# Reading a minibinder's interface with a Nudix hydrolase domain

The surface covered by this binder combines hydrophobic residues near the target's N-terminus, a stretch bearing threonines and an arginine, a charged helix and a tryptophan-bearing loop. The target is a Nudix hydrolase domain-containing protein from Campylobacterales, and the 68-residue binder meets it with two helices.

Target: MASLVKAYGIVPYYVKGDDIKILLCKSVASKDRWGCLKGTKTRNETAYECAKREFFEESSISVDVALFEEYFEQLNDDKDVGVWLVNFKNIENIEKYFINDTLKEQYLSWENSKVKFFSLNNLPKIKKKQQDLINEIKDFLKSKNLHH

Starting binder: NEEEELIRALMELLDFIQELSRAVKQILQAMKNSGDASKEEIEFLKDIFKDLIEMKEFVEREIAEVQQ

Computed backbone of the complex, before any changes:
Amino acid sequence: MASLVKAYGIVPYYVKGDDIKILLCKSVASKDRWGCLKGTKTRNETAYECAKREFFEESSISVDVALFEEYFEQLNDDKDVGVWLVNFKNIENIEKYFINDTLKEQYLSWENSKVKFFSLNNLPKIKKKQQDLINEIKDFLKSKNLHH
Amino acid sequence: NEEEELIRALMELLDFIQELSRAVKQILQAMKNSGDASKEEIEFLKDIFKDLIEMKEFVEREIAEVQQ
């Protein structure tokens, strides 16, 4: 069932050779599970504006909504989660934000202990309410890459 | 009607709680960047933030229940 309460975010990815990586975050409150950079929409913004704003708050990275690609969502009882894929090859100077696939601490929100790219072949434990979402994204990105 | 008014009021409350949460997040981020705040001040604000998140989650559940 569609919920009146919606959360939106961005899942960045990049391709290096045969490997595909996606960006995930781990909150300071979580012991071992990772999730998407997202947050709840307010009434005075669009879903796209929400995704961009939440991603910026958590990463200090501003992503033009024109770069948003495929949309994925997971319907949950109390809140629906929607995210857009973004290919980080299309963002200039993106490397300044990262060291070894990890967001530099100066750009990190106090809420998160780490924001890091993970290979689709070695994903960490995912929050249960986002596991199906991440599985769909993984299958999609692997399928897209196989057609090269 | 009364359900529509209740949902609208709950959504307004949710927006307000989120605005407060963002303000607290911004203060905590500034404290992290400056390094000037005491441990007690940081812990106080983290406790306030936790309470705001619990309130947010409660309001989200209430909205879902009224929808049914």
């Amino acid at each position: 069932m569609a919920s009146l309460v919606k959360a939106y975010g961005i899942v960045p990815y990049y391709v290096k050779g045969d490997d595909i990586k996606i960006l995930l975050c781990k909150s300071v409150a979580s012991k071992d599970r990772w999730g998407c950079l997202k947050g709840t929409k307010t009434r005075n913004e669009t879903a796209y504006e929400c995704a961009k704003r939440e991603f910026f708050e958590e990463s200090s990275i501003s992503v033009d909504v024109a770069l948003f690609e495929e949309y994925f969502e997971q319907l949950n009882d109390d809140k629906d989660v929607g995210v857009w894929l973004v290919n980080f090859k299309n963002i200039e100077n993106i490397e300044k934000y990262f060291i070894n696939d990890t967001l530099k601490e100066q750009y990190l929100s106090w809420e998160n202990s780490k924001v890091k790219f993970f290979s689709l072949n070695n994903l960490p434990k995912i929050k249960k309410k986002q596991q199906d979402l991440i599985n769909e994204i993984k299958d999609f990105l692997k399928s897209k890459n196989l057609h090269h | 009607n009364e359900e529509e008014e209740l949902i609208r009021a709950l959504m307004e409350l949710l927006d307000f709680i989120q605005e407060l949460s963002r303000a607290v997040k911004q203060i905590l981020q500034a404290m992290k960047n400056s390094g000037d705040a005491s441990k007690e001040e940081i812990e106080f604000l983290k406790d306030i933030f936790k309470d705001l998140i619990e309130m947010k989650e409660f309001v989200e559940r209430e909205i879902a229940e009224v929808q049914q």

All structures and all judgments about binding here are computed, not measured. Each mutant is compared with the template, the best design so far. Substitutions are always in the binder, and the partners they contact belong to the target.

## Mutant 1

Binder L28 rests against target W110, K56 hydrogen-bonds to T40 near the like-charged K79, and R61 grazes D78. What is the predicted effect of L28→D, K56→L and R61→D on binding?

Result: Negative, strongly so. No reliable pose emerges. Putting a charge against tryptophan and removing a hydrogen-bond donor may outweigh any relief from lysine repulsion.

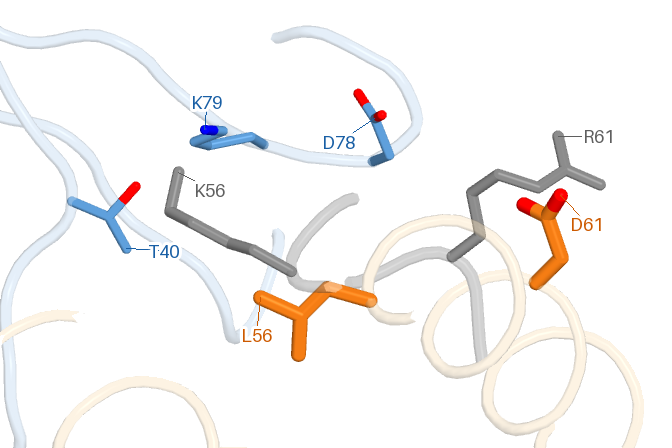
R61→D and K56→L, overlaid on the template's pose near target T40, D78 and K79, with old side chains gray, new ones orange and target residues blue. Each close-up shows one of several predicted models, with close polar atoms joined by dashes; only those that persist from model to model count as bonds in the text.

## Mutant 2

Binder E12 forms a salt bridge with target R43, F49 lies against W110 and E111, and Q67 hydrogen-bonds to the backbone of L4. Would E12→Q, F49→K and Q67→N be expected to help or hurt?

Result: Hurt, badly. The binder cannot be placed with confidence. Lost charge, lost aromatic packing and a shorter reach to L4 are all plausible causes.

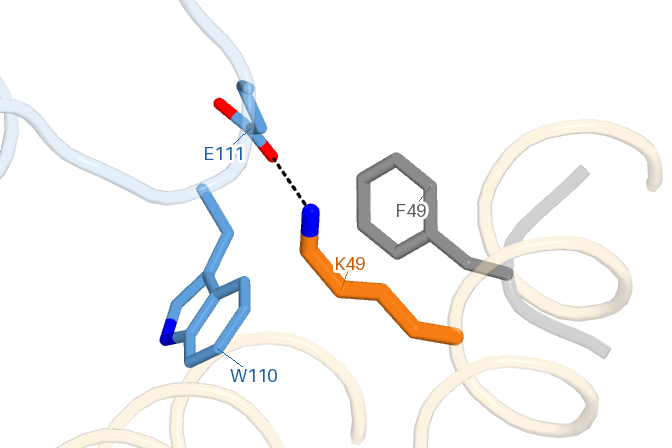
F49→K beside target W110 and E111.

## Mutant 3

Binder Q29 skims the target's L108–W110 loop, K46 leans on W110, and R61 brushes D78. With Q29→N, K46→L and R61→Y, should we expect improvement?

Result: No, expect a decline. N29 gains a hydrogen bond to W110 and L46 still packs there, but Y61 has no lasting partner and binder F49 leaves W110. Disturbed packing around the tryptophan may cost more than the new bond repays.

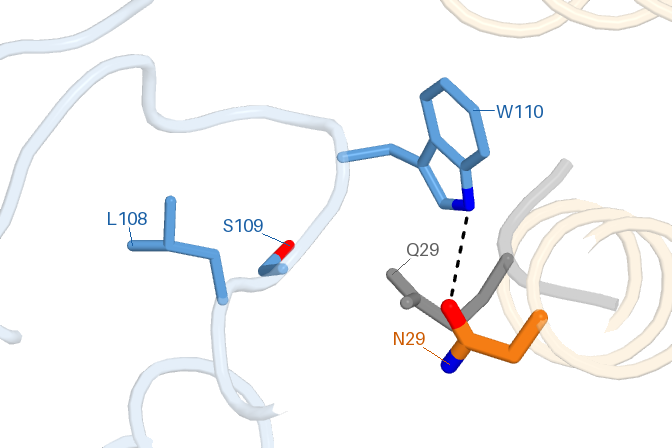
Q29→N beside target L108, S109 and W110.

## Mutant 4

Binder D15 holds target R43 by a salt bridge and a backbone hydrogen bond, Q18 covers T40 and T42, and K46 meets W110. Do D15→N, Q18→A and K46→F strengthen the modelled hold?

Result: No, predicted binding weakens, and the pose is uncertain. Asparagine keeps aspartate's shape without its charge, while alanine probably leaves a gap over the threonines.

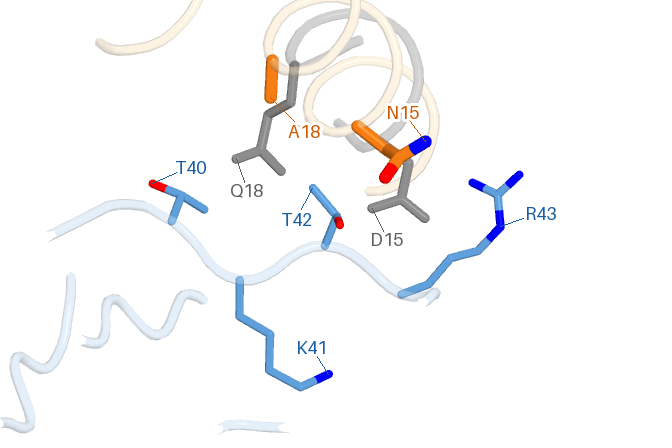
D15→N and Q18→A along target T40 to R43.

## Mutant 5

Binder K25 pairs with target E57 and E111. E60 pairs with K79 and hydrogen-bonds to T40, while Q67 holds L4. What is the computed effect of K25→E, E60→S and Q67→N?

Result: Negative. No dependable pose is found. Glutamate at 25 would face other acids, and serine at 60 cannot form a salt bridge.

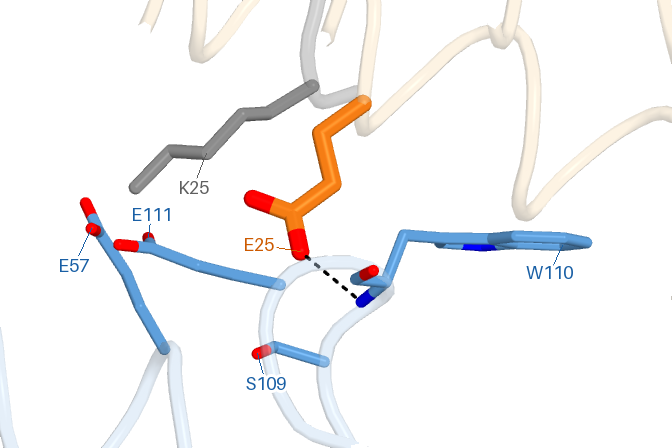
K25→E near target E57, W110 and E111.

## Mutant 6

Binder R22 lies against target R53 and E57, V59 has no regular partner, and E60 touches V5, T40 and K79. Are R22→A, V59→T and E60→S predicted to help or hurt?

Result: Hurt, by a wide margin. The placement becomes unreliable, perhaps because each helix loses a long, charged side chain that reaches the target.

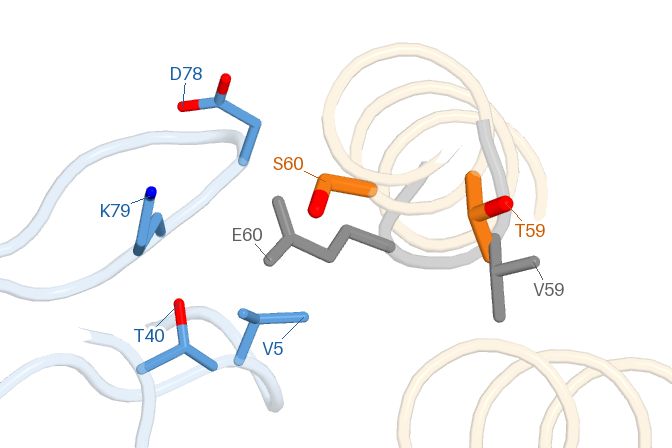
E60→S and V59→T near target V5, T40 and K79.

## Mutant 7

Binder D15 and E60 pair with target R43 and K79 respectively, and R61 just reaches D78. If we introduce D15→P, E60→Q and R61→E, should the binder improve?

Result: No, expect a steep decline, with no trustworthy pose. Proline tends to disrupt a helix, and neither it nor glutamine can preserve a salt bridge.

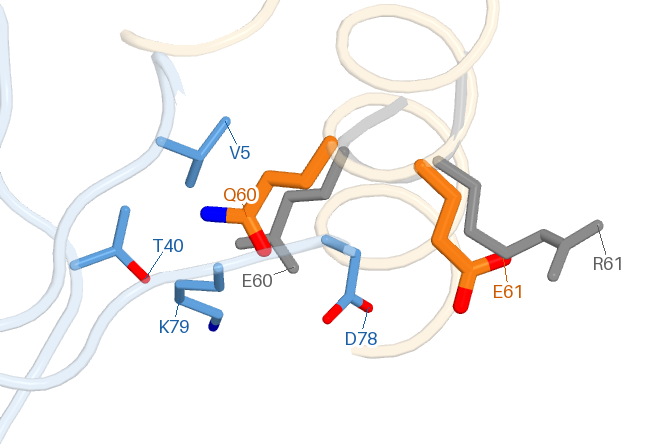
E60→Q and R61→E, overlaid on the template's pose near target T40, D78 and K79.

## Mutant 8

Binder D15 sits against target T42 and R43, and R22 against R53 and E57. Do D15→L and R22→K tighten predicted binding?

Result: No, it becomes much weaker, and the model settles on no clear pose. Lysine keeps the charge at 22, so suspicion falls more on leucine, which cannot replace aspartate's polar bonds to R43.

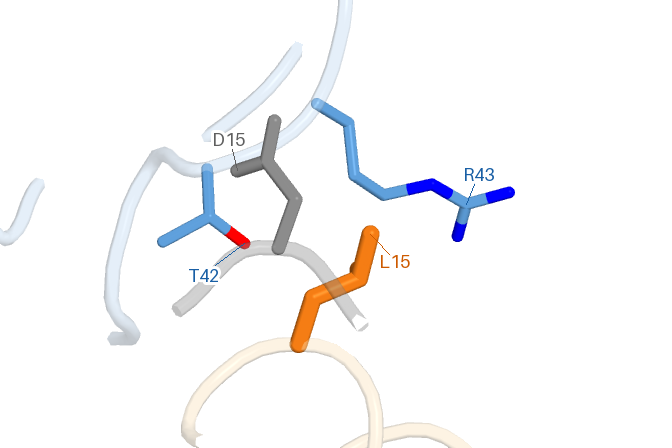
D15→L beside target T42 and R43.

## Mutant 9

Binder Q18 covers target T40 and T42, K46 touches W110, and Q67 bonds to the L4 backbone. What effect is predicted for Q18→R, K46→T and Q67→S?

Result: Negative, and large. The binding geometry is unresolved. Arginine may crowd the threonines and repel nearby target R53, while the shorter residues may fall short of their partners.

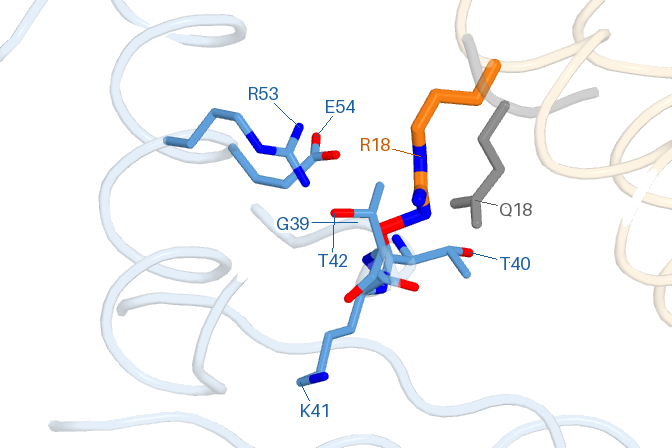
Q18→R near target T40, T42, R53 and E54.

## Mutant 10

Binder E12 both packs and pairs with target R43, and Q18 lies over T40 and T42. Would E12→D and Q18→I help or hurt the modelled interaction?

Result: Help. D12 keeps the salt bridge, and I18 packs against the same threonines, whose methyl groups may suit a branched hydrocarbon. Binder M11 replaces D15 in packing against R43, and R22 gains a salt bridge to E57. Both substitutions share the credit and enter the template.

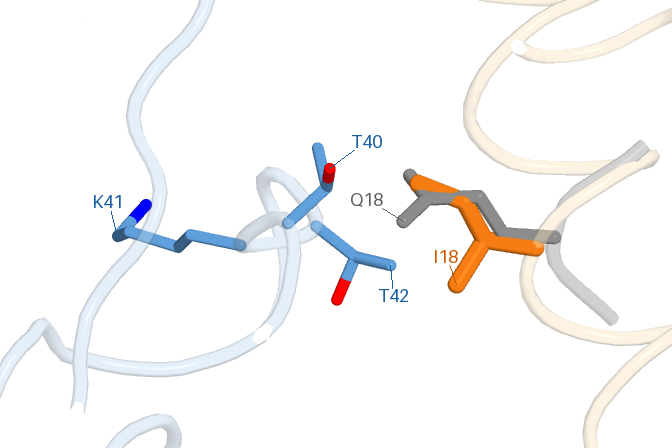
Q18→I beside target T40, K41 and T42.

## Mutant 11

Binder R22 now pairs with target E57, F49 rests on W110, and I53 makes no consistent contact. Should we expect improvement from R22→A, F49→Y and I53→G?

Result: No, expect a sharp decline. Y49 still meets W110, but A22 hardly reaches R53 or E57. Binder K25 trades its salt bridges for a hydrogen bond to the E57 backbone, and L14 leaves V5, though E19 gains a bond to N44. Lost charge pairing probably matters, and glycine, still without a partner, may loosen the second helix.

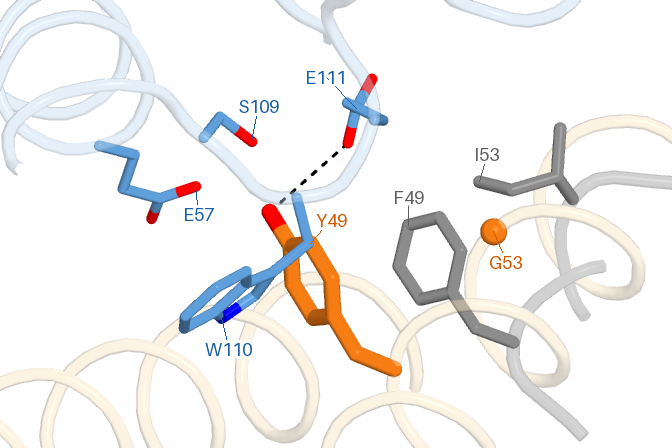
F49→Y and I53→G near target E57, W110 and E111.

## Mutant 12

Binder I7 touches target L4, R22 pairs with E57 beside R53, and Q29 skims the tryptophan loop. Do I7→V, R22→K and Q29→I strengthen the computed hold?

Result: No, predicted binding weakens. V7 only grazes L4, I29 finds no steady partner, and K22 stays near R53 without the E57 salt bridge. Binder M11 shifts to L4 as I63 leaves it, and K56 loses its bond to T40. Shorter side chains at 7 and 22 may fit less well.

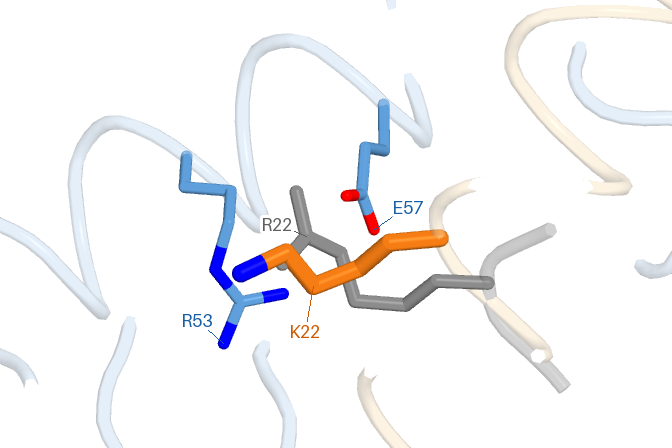
R22→K beside target R53 and E57.

## Mutant 13

Binder M11 packs against target R43, D15 pairs with it, and E19 brushes T42. What is the predicted effect of M11→W, D15→Y and E19→T?

Result: Negative, severely. No convincing pose remains. The bulky rings may crowd R43 while removing one of its acidic partners.

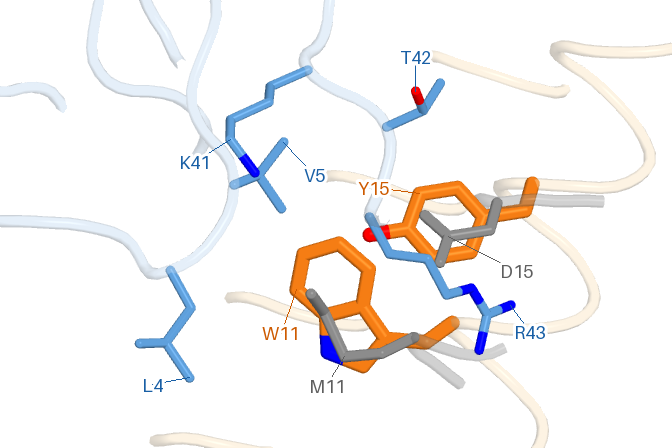
D15→Y and M11→W near target L4, V5, T42 and R43.

## Mutant 14

Binder R8 and E54 have no stable target contacts, and Q29 lightly touches L108, S109 and W110. Would R8→E, Q29→N and E54→D be expected to help or hurt?

Result: Help. E8 forms a salt bridge with R43, while D54 remains without a partner. N29 packs against S109 and hydrogen-bonds to the W110 backbone, and binder K32 now leans on W110. Another acid beside R43 is a plausible benefit. Q29→N also appears in the poorer mutant 3, so its own contribution is unclear. All three substitutions join the template.

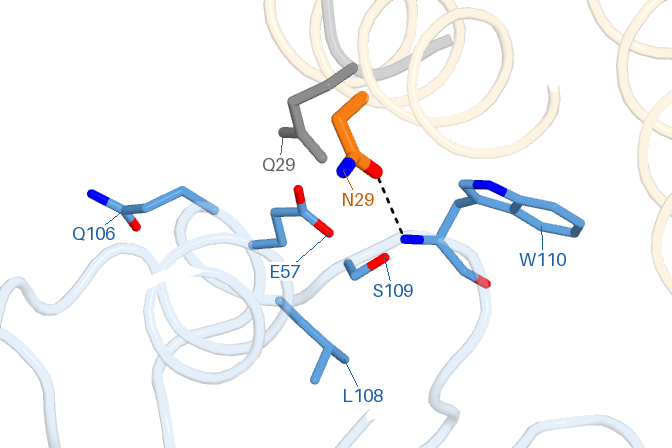
Q29→N beside target L108, S109 and W110.

## Mutant 15

Binder K56 hydrogen-bonds to target T40, and Q67 to the backbone of L4. If we introduce K56→F and Q67→K, should the binder improve?

Result: No, expect a major decline. The pose is no longer credible. Phenylalanine cannot donate the bond to T40, and lysine may be a poor replacement for the amide beside L4.

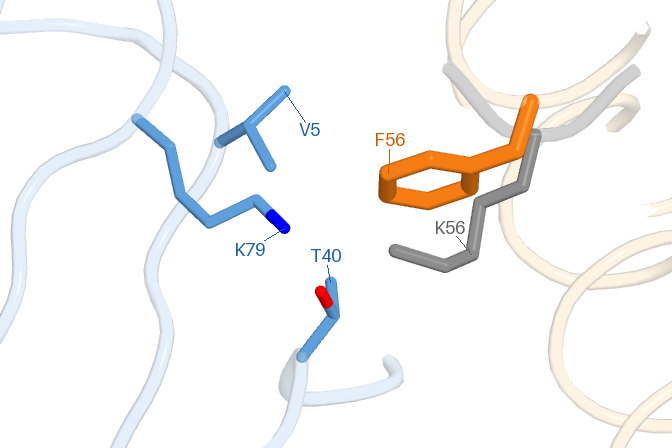
K56→F near target V5, T40 and K79.

## Mutant 16

Binder D15 holds target R43, K32 bonds to the backbones of E105 and L108, and K56 bonds to T40. Do D15→Q, K32→M and K56→D strengthen modelled binding?

Result: No, it is predicted to be far weaker, with no secure placement. Each substitution removes or reverses a charge, probably disrupting polar anchors across the interface.

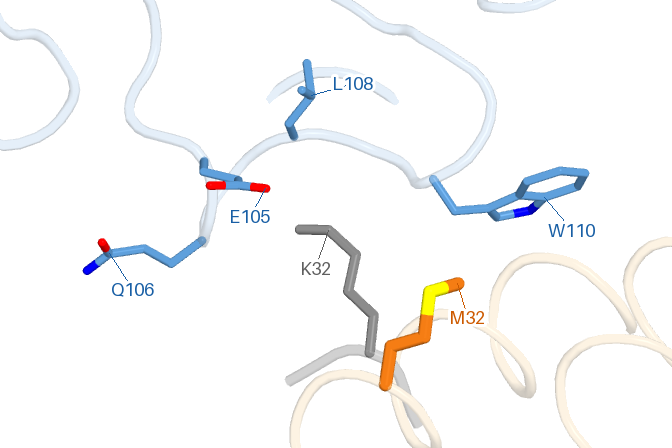
K32→M, overlaid on the template's pose near target E105, L108 and W110.

## Mutant 17

Binder K25 pairs with target E57 and E111, K32 holds the tryptophan loop, and N33 grazes Q106. What is the computed effect of K25→M, K32→D and N33→S?

Result: Negative. M25 merely brushes W110, and D32 and S33 make no lasting contact. Binder N29 lets go of S109 and W110, though F49 gains packing against E111. The lysines' amino groups appear to help secure this edge.

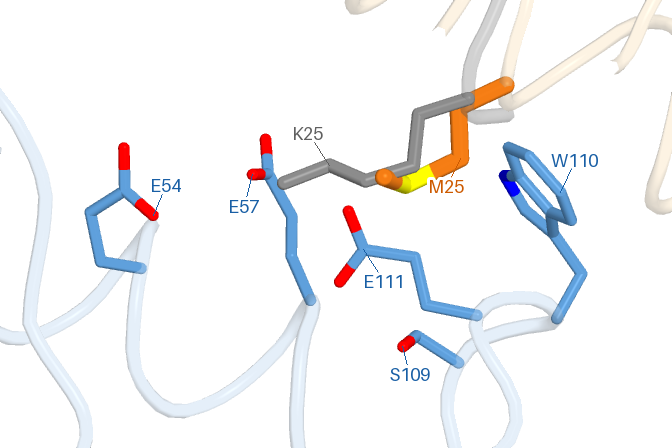
K25→M near target E57, W110 and E111.

## Mutant 18

Binder E19 skims target T42 and N44, I63 covers L4 and V5, and Q67 bonds to L4. Are E19→K, I63→K and Q67→E predicted to help or hurt?

Result: Hurt, greatly. The model cannot position the binder reliably. Charges at 63 and 67 probably suit this hydrophobic corner poorly.

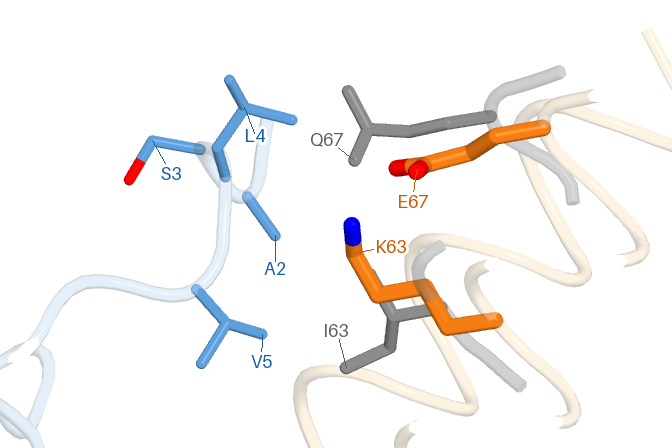
Q67→E and I63→K beside target A2 to V5.

## Mutant 19

Binder E3 and K50 lack steady target partners, and R61 just touches D78. With E3→R, K50→Y and R61→K, should we expect a better binder?

Result: Yes, improvement is expected. Y50 packs against W110, while R3 has no partner and K61 still only grazes D78. Added aromatic packing is the likeliest explanation, though it is not tested alone. This mutant becomes the template.

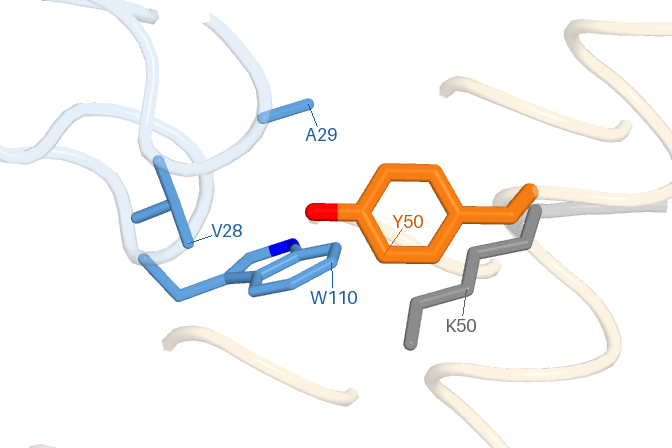
K50→Y near target V28, A29 and W110.

## What this target wants from a binder

The best design overall is mutant 19, carrying E3→R, R8→E, E12→D, Q18→I, Q29→N, K50→Y, E54→D and R61→K. It is predicted to be far better than the starting binder, with a confidently modelled interface.

Final binder: NEREELIEALMDLLDFIIELSRAVKQILNAMKNSGDASKEEIEFLKDIFYDLIDMKEFVEKEIAEVQQ

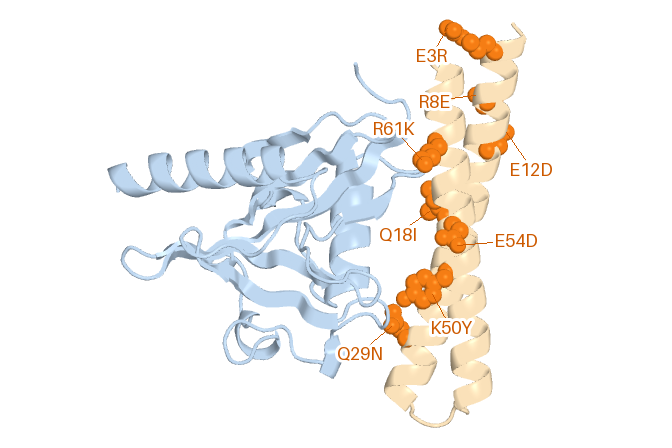
The final complex, with the target pale blue, the binder pale orange and side chains that differ from the start as orange spheres.

Substitutions always come in groups here, so advice about any single position is an inference. On the first helix, the predictions favor acids at binder positions 8, 12 and 15 around target R43, with M11 packing alongside and isoleucine at 18 over T40 and T42. They also favor long basic residues further along: R22 for target E57, K25 for E57 and E111, and K32 for the backbones of E105 and L108.

Target W110 appears to welcome close packing, supplied by binder L28, K32, K46, F49 and Y50, while N29 bonds to its loop. Target L4 and V5 are covered by hydrophobic binder residues I7, L14 and I63. On the second helix, the predictions favor keeping K56 and E60 for target T40 and the E60–K79 salt bridge, and Q67 for the N-terminal backbone.

The models disfavor reversing or removing these paired charges, adding charge to the hydrophobic corner, and putting proline or glycine in the helices. Every mutant that replaces binder D15, K56, E60 or Q67 loses a reliable pose. The predicted gains come from designs that keep these anchors and add complementary contacts around them.